# A minibinder for an ECF sigma factor

The binder covers a mostly helical surface of its target, an ECF-subfamily RNA polymerase sigma-70 factor from unclassified Prevotellaceae. Nonpolar side chains lie there among charged and polar ones.

Target, possibly a single domain: MSQEEFQQAVRQLRPHITELAQHYLADHEKAEDATQDALLRLWQMHERLHSPIDGLANTLTRNICIDQLRRQHPTISTSQIEAEDTEPTNHQQVERIMQVVDSLPELQQTILRLRHMQGMEMKELAAMLQMNEAAVRKALSRARMAVRDLYLKQQGYE

Starting binder, with 63 residues: SIKEILQRDLREIMEAYVRYKKKEGMSLEEAKEILKFFWLVLVGENEEDLKNFLKEVEEVYNQ

Predicted starting complex, target first:
């Protein structure tokens, strides 16, 4: 996306990701720092992105916050921070799956969103993540398998 | 098969999602982008299967 398109998207996203960061971090200054870090990461890749970027922005912000909490509280896990699930209606199942994606380790979430939401090619993913293609393919496969297994378990197909 | 079960479930979920989100003002293109991600994560990257699924999304949206 162009610089102008990115700046417009950021104006809409910034309040939402700031609120998300404040949810995880009690310190307002740390929440603003996490917000700015997330926006910088999005800016560094913005030429390769296309709208919407909301999911990627949420993922980056959340992961920055969780990393900060882990440095302060080494025993905290990602699953312990997230709100408990409720039973979704049929039309809410899409958001339910997105919440499962958000429960994955940071690398897996980022790979899923860049590959399947942004359409980034495997070579480009590998270069950006400083990984070989085989490692990226394996991480992608693990991420998809984890989401699929959680979905099937929730639906009773075990 | 697991793939067939996932495809059947996703089609049912897709129909409910499209009808609900269309009433909320979601565009067809936005719905396709979200449901494309949903399909690719759960089912896979087969291009013909994805193309067929996205055609079904359009058909439901235009009902």
């Amino acid at each position: 996306m162009s610089q102008e398109e990115f700046q417009q998207a950021v104006r809409q996203l910034r309040p939402h990701i700031t609120e998300l960061a404040q949810h995880y971090l009690a310190d307002h200054e740390k929440a603003e720092d996490a917000t700015q870090d997330a926006l910088l990461r999005l800016w560094q890749m913005h030429e390769r992105l296309h709208s919407p970027i909301d999911g990627l922005a949420n993922t980056l912000t959340r992961n920055i916050c969780i990393d900060q909490l882990r440095r302060q509280h080494p025993t905290i896990s990602t699953s312990q921070i997230e709100a408990e699930d409720t039973e979704p209606t049929n039309h809410q199942q899409v958001e339910r799956i997105m919440q499962v994606v958000d429960s994955l380790p940071e690398l897996q979430q980022t790979i899923l969103r860049l590959r399947h939401m942004q359409g980034m090619e495997m070579k480009e993913l590998a270069a950006m993540l400083q990984m070989n293609e085989a490692a990226v393919r394996k991480a992608l496969s693990r991420a998809r398998m984890a989401v699929r297994d959680l979905y099937l378990k929730q639906q009773g197909y075990e | 098969s697991i793939k067939e079960i996932l495809q059947r479930d996703l089609r049912e979920i897709m129909e409910a999602y499209v009808r609900y989100k269309k009433k909320e003002g979601m565009s067809l293109e936005e719905a396709k982008e979200i449901l494309k991600f949903f399909w690719l994560v759960l089912v896979g990257e087969n291009e013909e299967d994805l193309k067929n699924f996205l055609k079904e999304v359009e058909e439901v949206y235009n009902q």

Every structure here is a computed model, and every binding outcome is a prediction drawn from it. Each trial makes substitutions in the binder's parent sequence, the best design so far, and is compared with it.

## E33L, L35V, L40W

Binder E33 grazes target H50 and M117, L35 grazes target V94, and L40 rests on target H116. What happens with leucine, valine and tryptophan there?

The variant is less likely to bind, by the model, and its placement is uncertain. Tryptophan may be too bulky, though no reliable contacts show this.

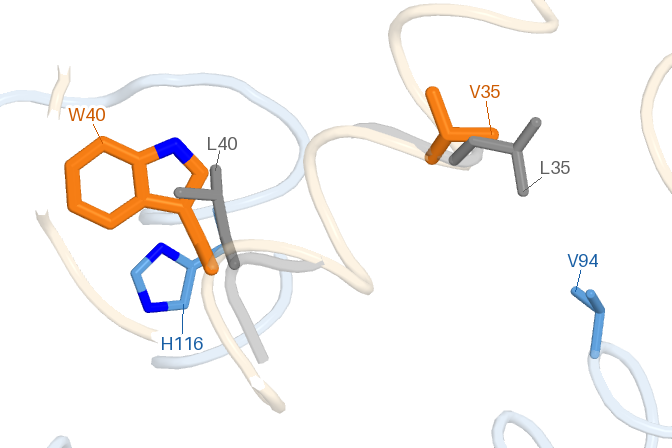
L40W and L35V near target V94 and H116, with old side chains gray, new ones orange and target residues blue. Only one of the repeated predictions is pictured each time, with dashes for its possible hydrogen bonds; the text counts only contacts that most of the models share.

## Y20K, F37Y, L40M

Binder Y20 touches target H91, L40 touches H116, and F37 nestles among target M98, V101, L112, R113, H116 and M117. How do these substitutions fare?

They are predicted to impair binding. The contacts persist and offer no explanation, although burying tyrosine's hydroxyl could be costly.

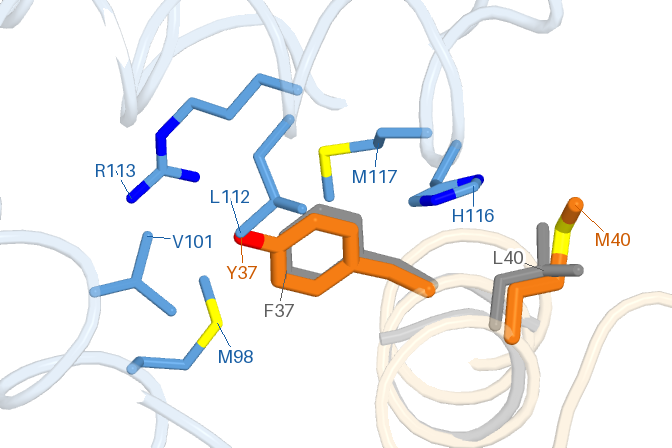
F37Y and L40M with target M98, V101, L112, R113, H116 and M117.

## Y20H, L42F, E45T

Binder Y20 meets target H91, L42 lies against target I97, V147 and Y151, and E45 forms a salt bridge with target R115. What follows from replacing them?

By the model, binding becomes less likely. F42 loses a backbone hydrogen bond to target R148, T45 lacks the salt bridge, and binder D9 leaves target Y157. The larger ring may shift the binder.

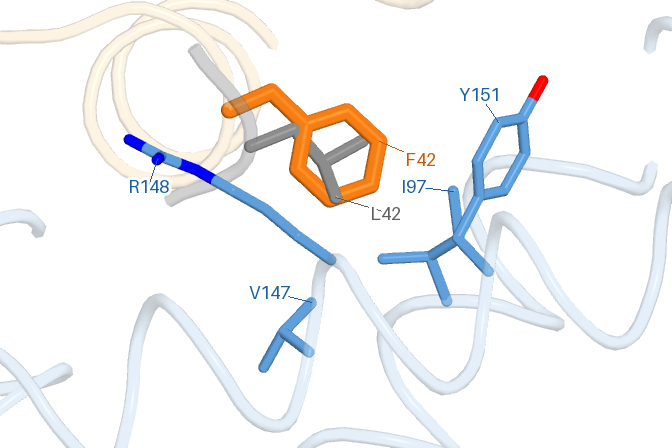
L42F with target I97, V147, R148 and Y151.

## L40F, L42E, V43I

Binder L40 contacts target H116, L42 sits by target I97 and V147, and V43 brushes target R144 and R148. What does this combination do?

It is predicted to impair binding severely, and no dependable pose emerges. A charge among the nonpolar neighbors of position 42 is a plausible cause.

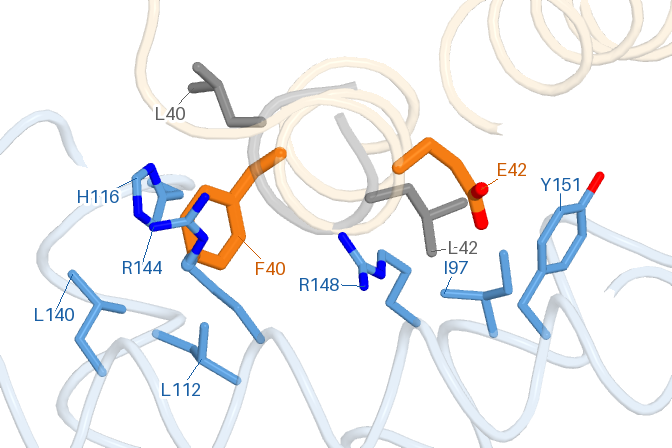
L42E and L40F with target I97, H116, R144, R148 and Y151.

## I5V, E33H, E45Y

Binder I5 touches target Y157, E33 skims target H50 and M117, and E45 pairs with target R115. How does the model respond?

Predicted binding is about unchanged. V5 keeps its contact, H33 settles against H50 and hydrogen-bonds to M117's backbone, and Y45 has no lasting partner. Gain and loss may cancel, and the parent sequence stays.

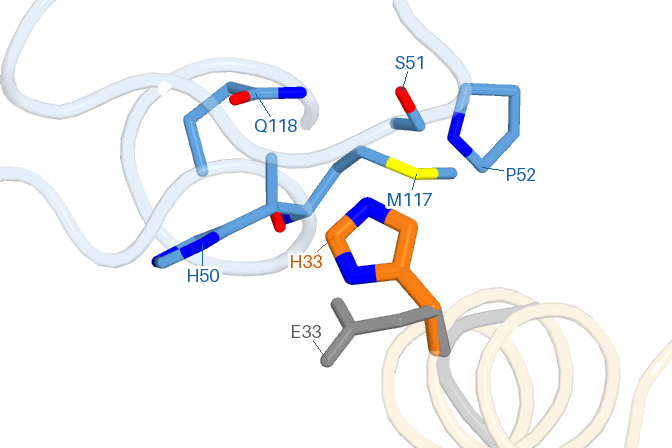
E33H near target H50, S51 and M117.

## K21Y, A31L, E33K

Binder K21 forms a salt bridge with target E95, A31 has no regular contact, and E33 lightly meets target H50 and M117. What comes of changing them?

The variant is about as likely to bind, by the model, and is not kept. K33 hydrogen-bonds to the backbone of target S51, perhaps offsetting the lost salt bridge.

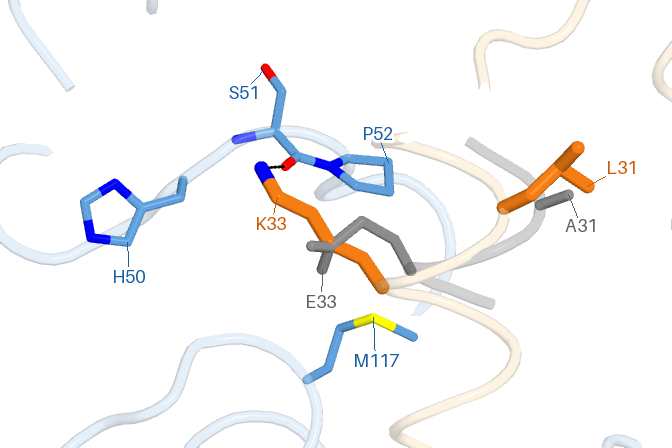
E33K and A31L with target H50, S51, P52 and M117.

## L6Y, F37M, L40Y

Binder L6 leans on target R148, Y151 and L152, F37 fills its pocket, and L40 adjoins target H116. What is the effect here?

The model makes binding less likely. Y6 loses R148, M37 misses target V101 and H116, and binder D9 drops its hydrogen bond to Y151. Methionine probably fills the pocket less fully than a flat ring.

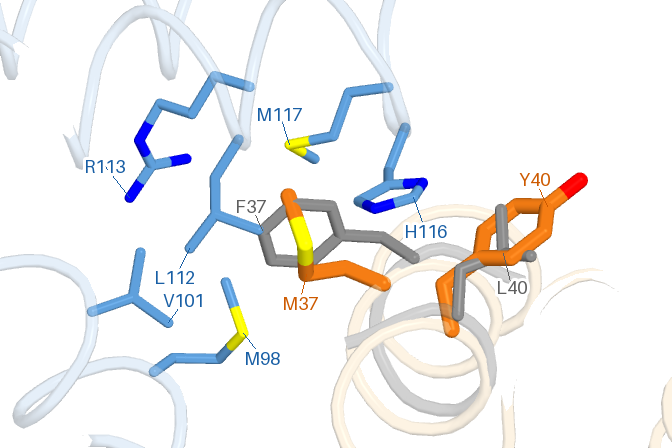
F37M and L40Y with target M98, V101, L112, R113, H116 and M117.

## I34M, F37N

Binder I34 just reaches target V94, while F37 spans the pocket from target M98 to M117. How do methionine and asparagine compare?

The pair is predicted to impair binding. M34 meets V94 more fully, but N37 retains only M117. A small polar side chain likely leaves this greasy pocket underfilled.

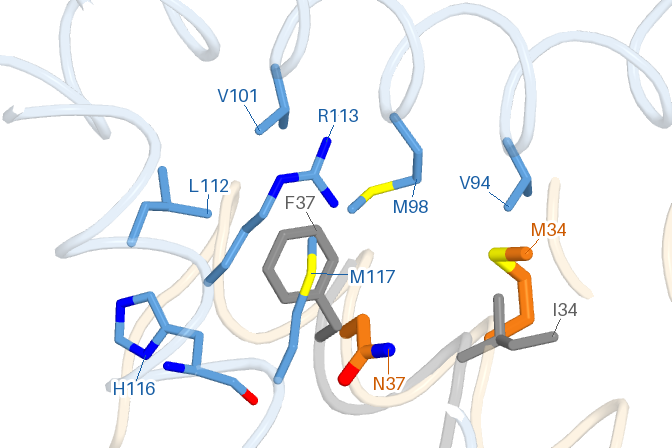
F37N and I34M with target V94, M98, V101, L112 and M117.

## L6Q, V41A, L42D

Binder L6 contacts target R148, Y151 and L152, V41 contacts target V147, and L42 contacts target I97, V147 and Y151. What happens when they are exchanged?

This variant is far less likely to bind, by the model, which cannot place it reliably. Removing nonpolar surface and again charging position 42 probably undermine the interface.

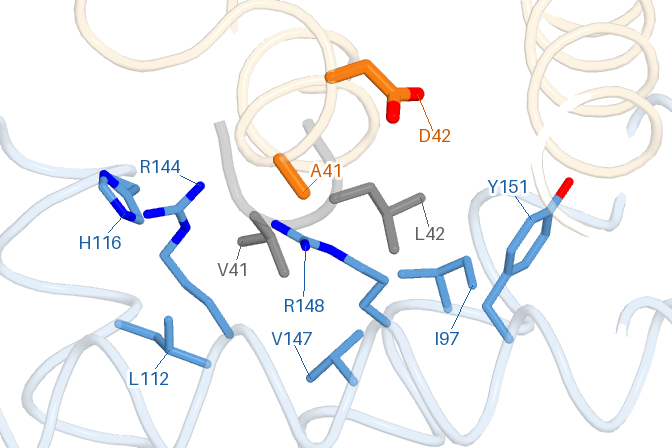
V41A and L42D laid onto the earlier design's pose, with target I97, V147, R148 and Y151.

## Y17V, F38R, L40T

Binder Y17 and F38 share target V94, F38 also reaches target I97, and L40 meets target H116. What do these replacements bring?

Impaired binding is predicted, with the pose in doubt. Arginine may suit the nonpolar V94 and I97 poorly, but its effect is not isolated.

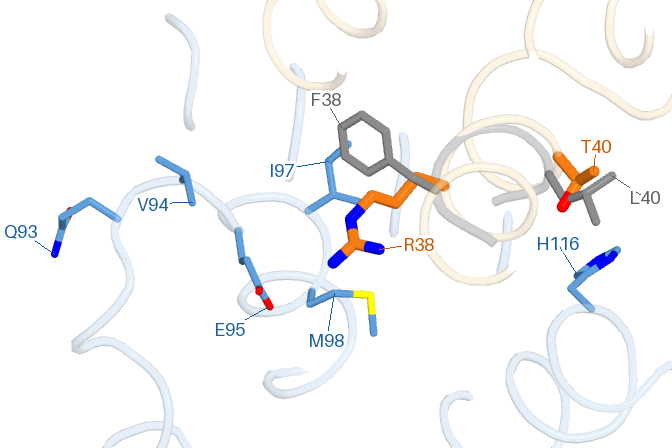
F38R and L40T with target V94, I97, M98 and H116.

## E30K, E33K

Binder E30 has no consistent partner, and E33 only brushes target H50 and M117. What does reversing both charges do?

It is predicted to improve binding, and both lysines enter the parent sequence. K33 hydrogen-bonds to the backbone of target S51 and touches P52, while K30 makes no stable contact. Lysine's reach or the altered charge may help.

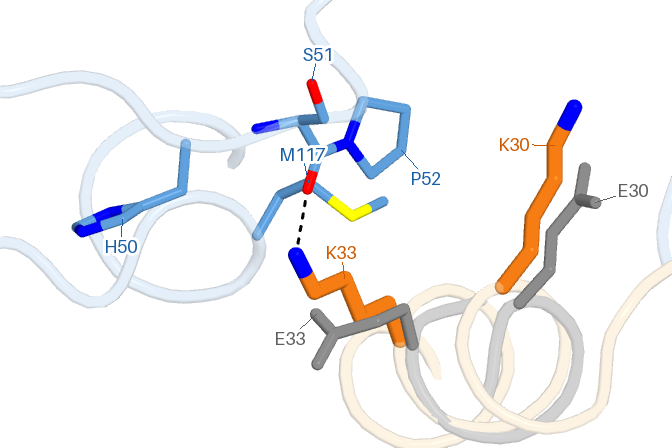
E33K and E30K near target H50, S51, P52 and M117.

## Y17N, K33R, V41L

Binder Y17 touches target V94, K33 engages target S51 and P52, and V41 touches target V147. How does this set perform?

Binding is less likely, by the model. N17 and R33 keep V94 and S51, and L41 adds target L112 and R144. However, binder D9 and I13 lose packing against target Y151, and E45 loses its R115 salt bridge. Leucine's extra bulk may displace them.

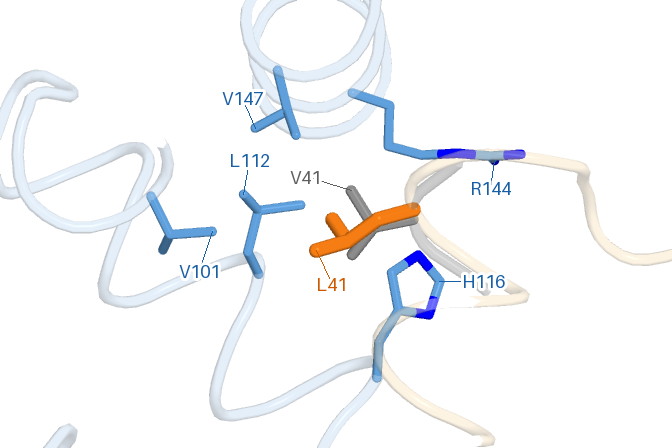
V41L with target L112, R144 and V147.

## Y20E, K21F, L40E

In the current parent sequence, Y20 has no persistent contact, K21 pairs with target E95, and L40 lies on target H116. What results from these substitutions?

They are predicted to impair binding sharply. E20 touches target H91 and E40 hydrogen-bonds to H116, but F21 finds no steady partner, and binder D9 and I13 lose packing against target Y151. Losing the salt bridge may contribute, although the K21Y variant tolerates that.

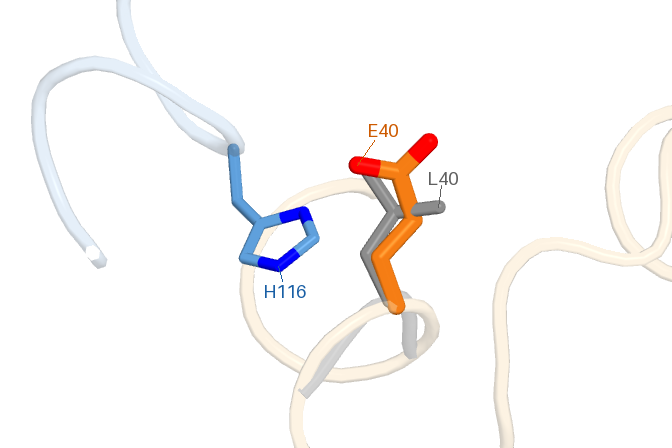
L40E beside target H116.

## Y20E, F38V, L40E

Binder Y20 lacks a firm partner, F38 covers target V94, I97 and M98, and L40 abuts target H116. What happens with this grouping?

The variant is much more likely to bind, by the model, and becomes the parent sequence. E40 hydrogen-bonds to H116, binder K36 bonds to H116's backbone, and binder L42 regains target I97 and V147. V38 keeps only I97, so its smaller size may let the helix seat better. Both glutamates also appear in the preceding trial, so the contrast lies in gaining V38, keeping K21, or both.

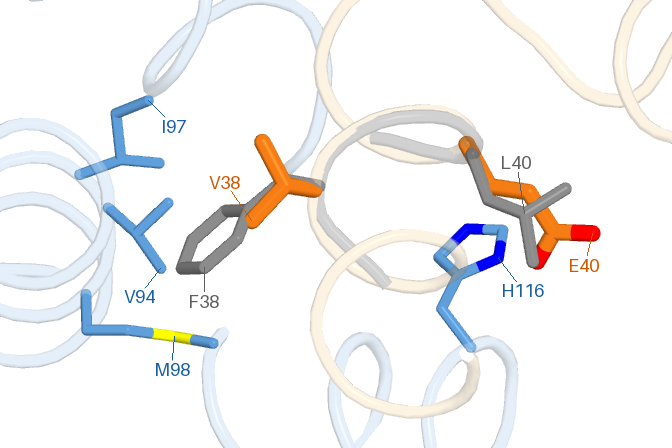
F38V and L40E with target V94, I97, M98 and H116.

## F37Y, E40L

Binder F37 occupies its pocket, and E40 hydrogen-bonds to target H116. How do tyrosine and the original leucine fare?

Together they are predicted to impair binding. Y37 loses target V101, L112 and R113, and the hydrogen bonds from binder positions 36 and 40 to H116 disappear. Either loss could be responsible.

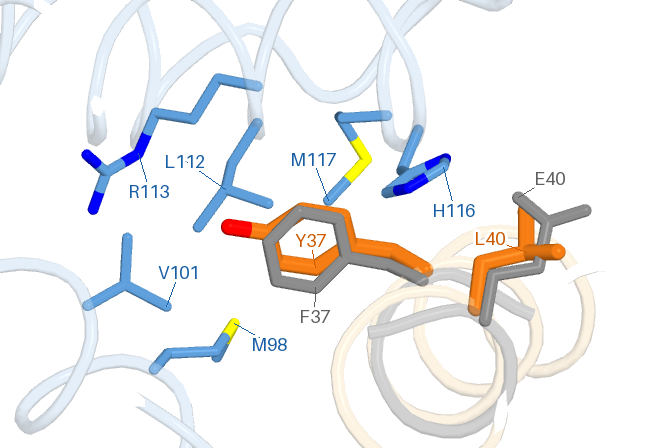
F37Y and E40L with target M98, V101, L112, R113, H116 and M117.

## I13V, I34L

Binder I13 rests against target Q93 and Y151, while I34 skims target V94, M98 and M117. What do these conservative substitutions do?

By the model, they make binding less likely. V13 no longer reaches Y151 and L34 loses V94, suggesting that side-chain length and shape matter here.

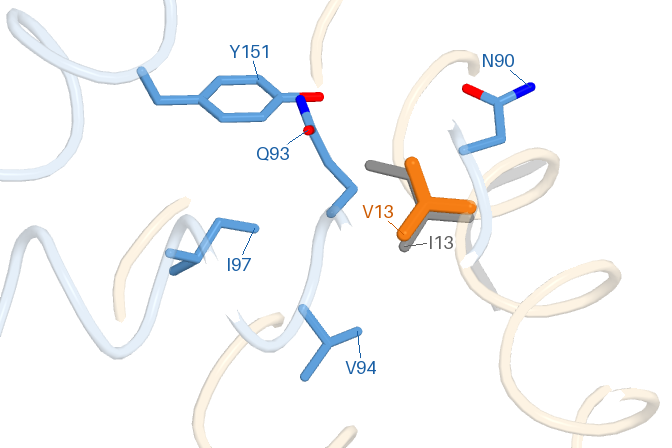
I13V with target Q93, V94, I97 and Y151.

## The best design

The best design carries Y20E, E30K, E33K, F38V and L40E. It is far more likely to bind than the starting binder, by the model, and its predicted interface is confident.

Its sequence: SIKEILQRDLREIMEAYVREKKKEGMSLEKAKKILKFVWEVLVGENEEDLKNFLKEVEEVYNQ

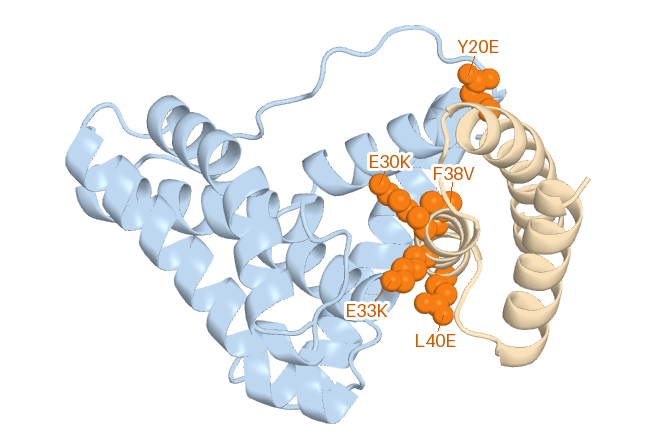
The whole final complex, with the target pale blue, the binder pale orange and side chains that differ from the start as orange spheres.

## What this target wants

The predictions favor a nonpolar core: binder F37 in the pocket lined by target M98, V101, L112 and M117, with compact V38, V41 and L42 along target I97 and V147. On the first helix, they favor keeping L6, I13 and the hydrogen-bonding D9 against target Y151.

Around that core, the preferred design has polar partners: binder E40 and K36 for target H116, K33 for target S51, K21 for target E95, and E45 for target R115 and R144.

The predictions argue against replacing binder F37, placing an acid at position 42, putting aromatic rings at position 40, or loosening contact with target Y151. Because every trial combines substitutions, these preferences remain inferences.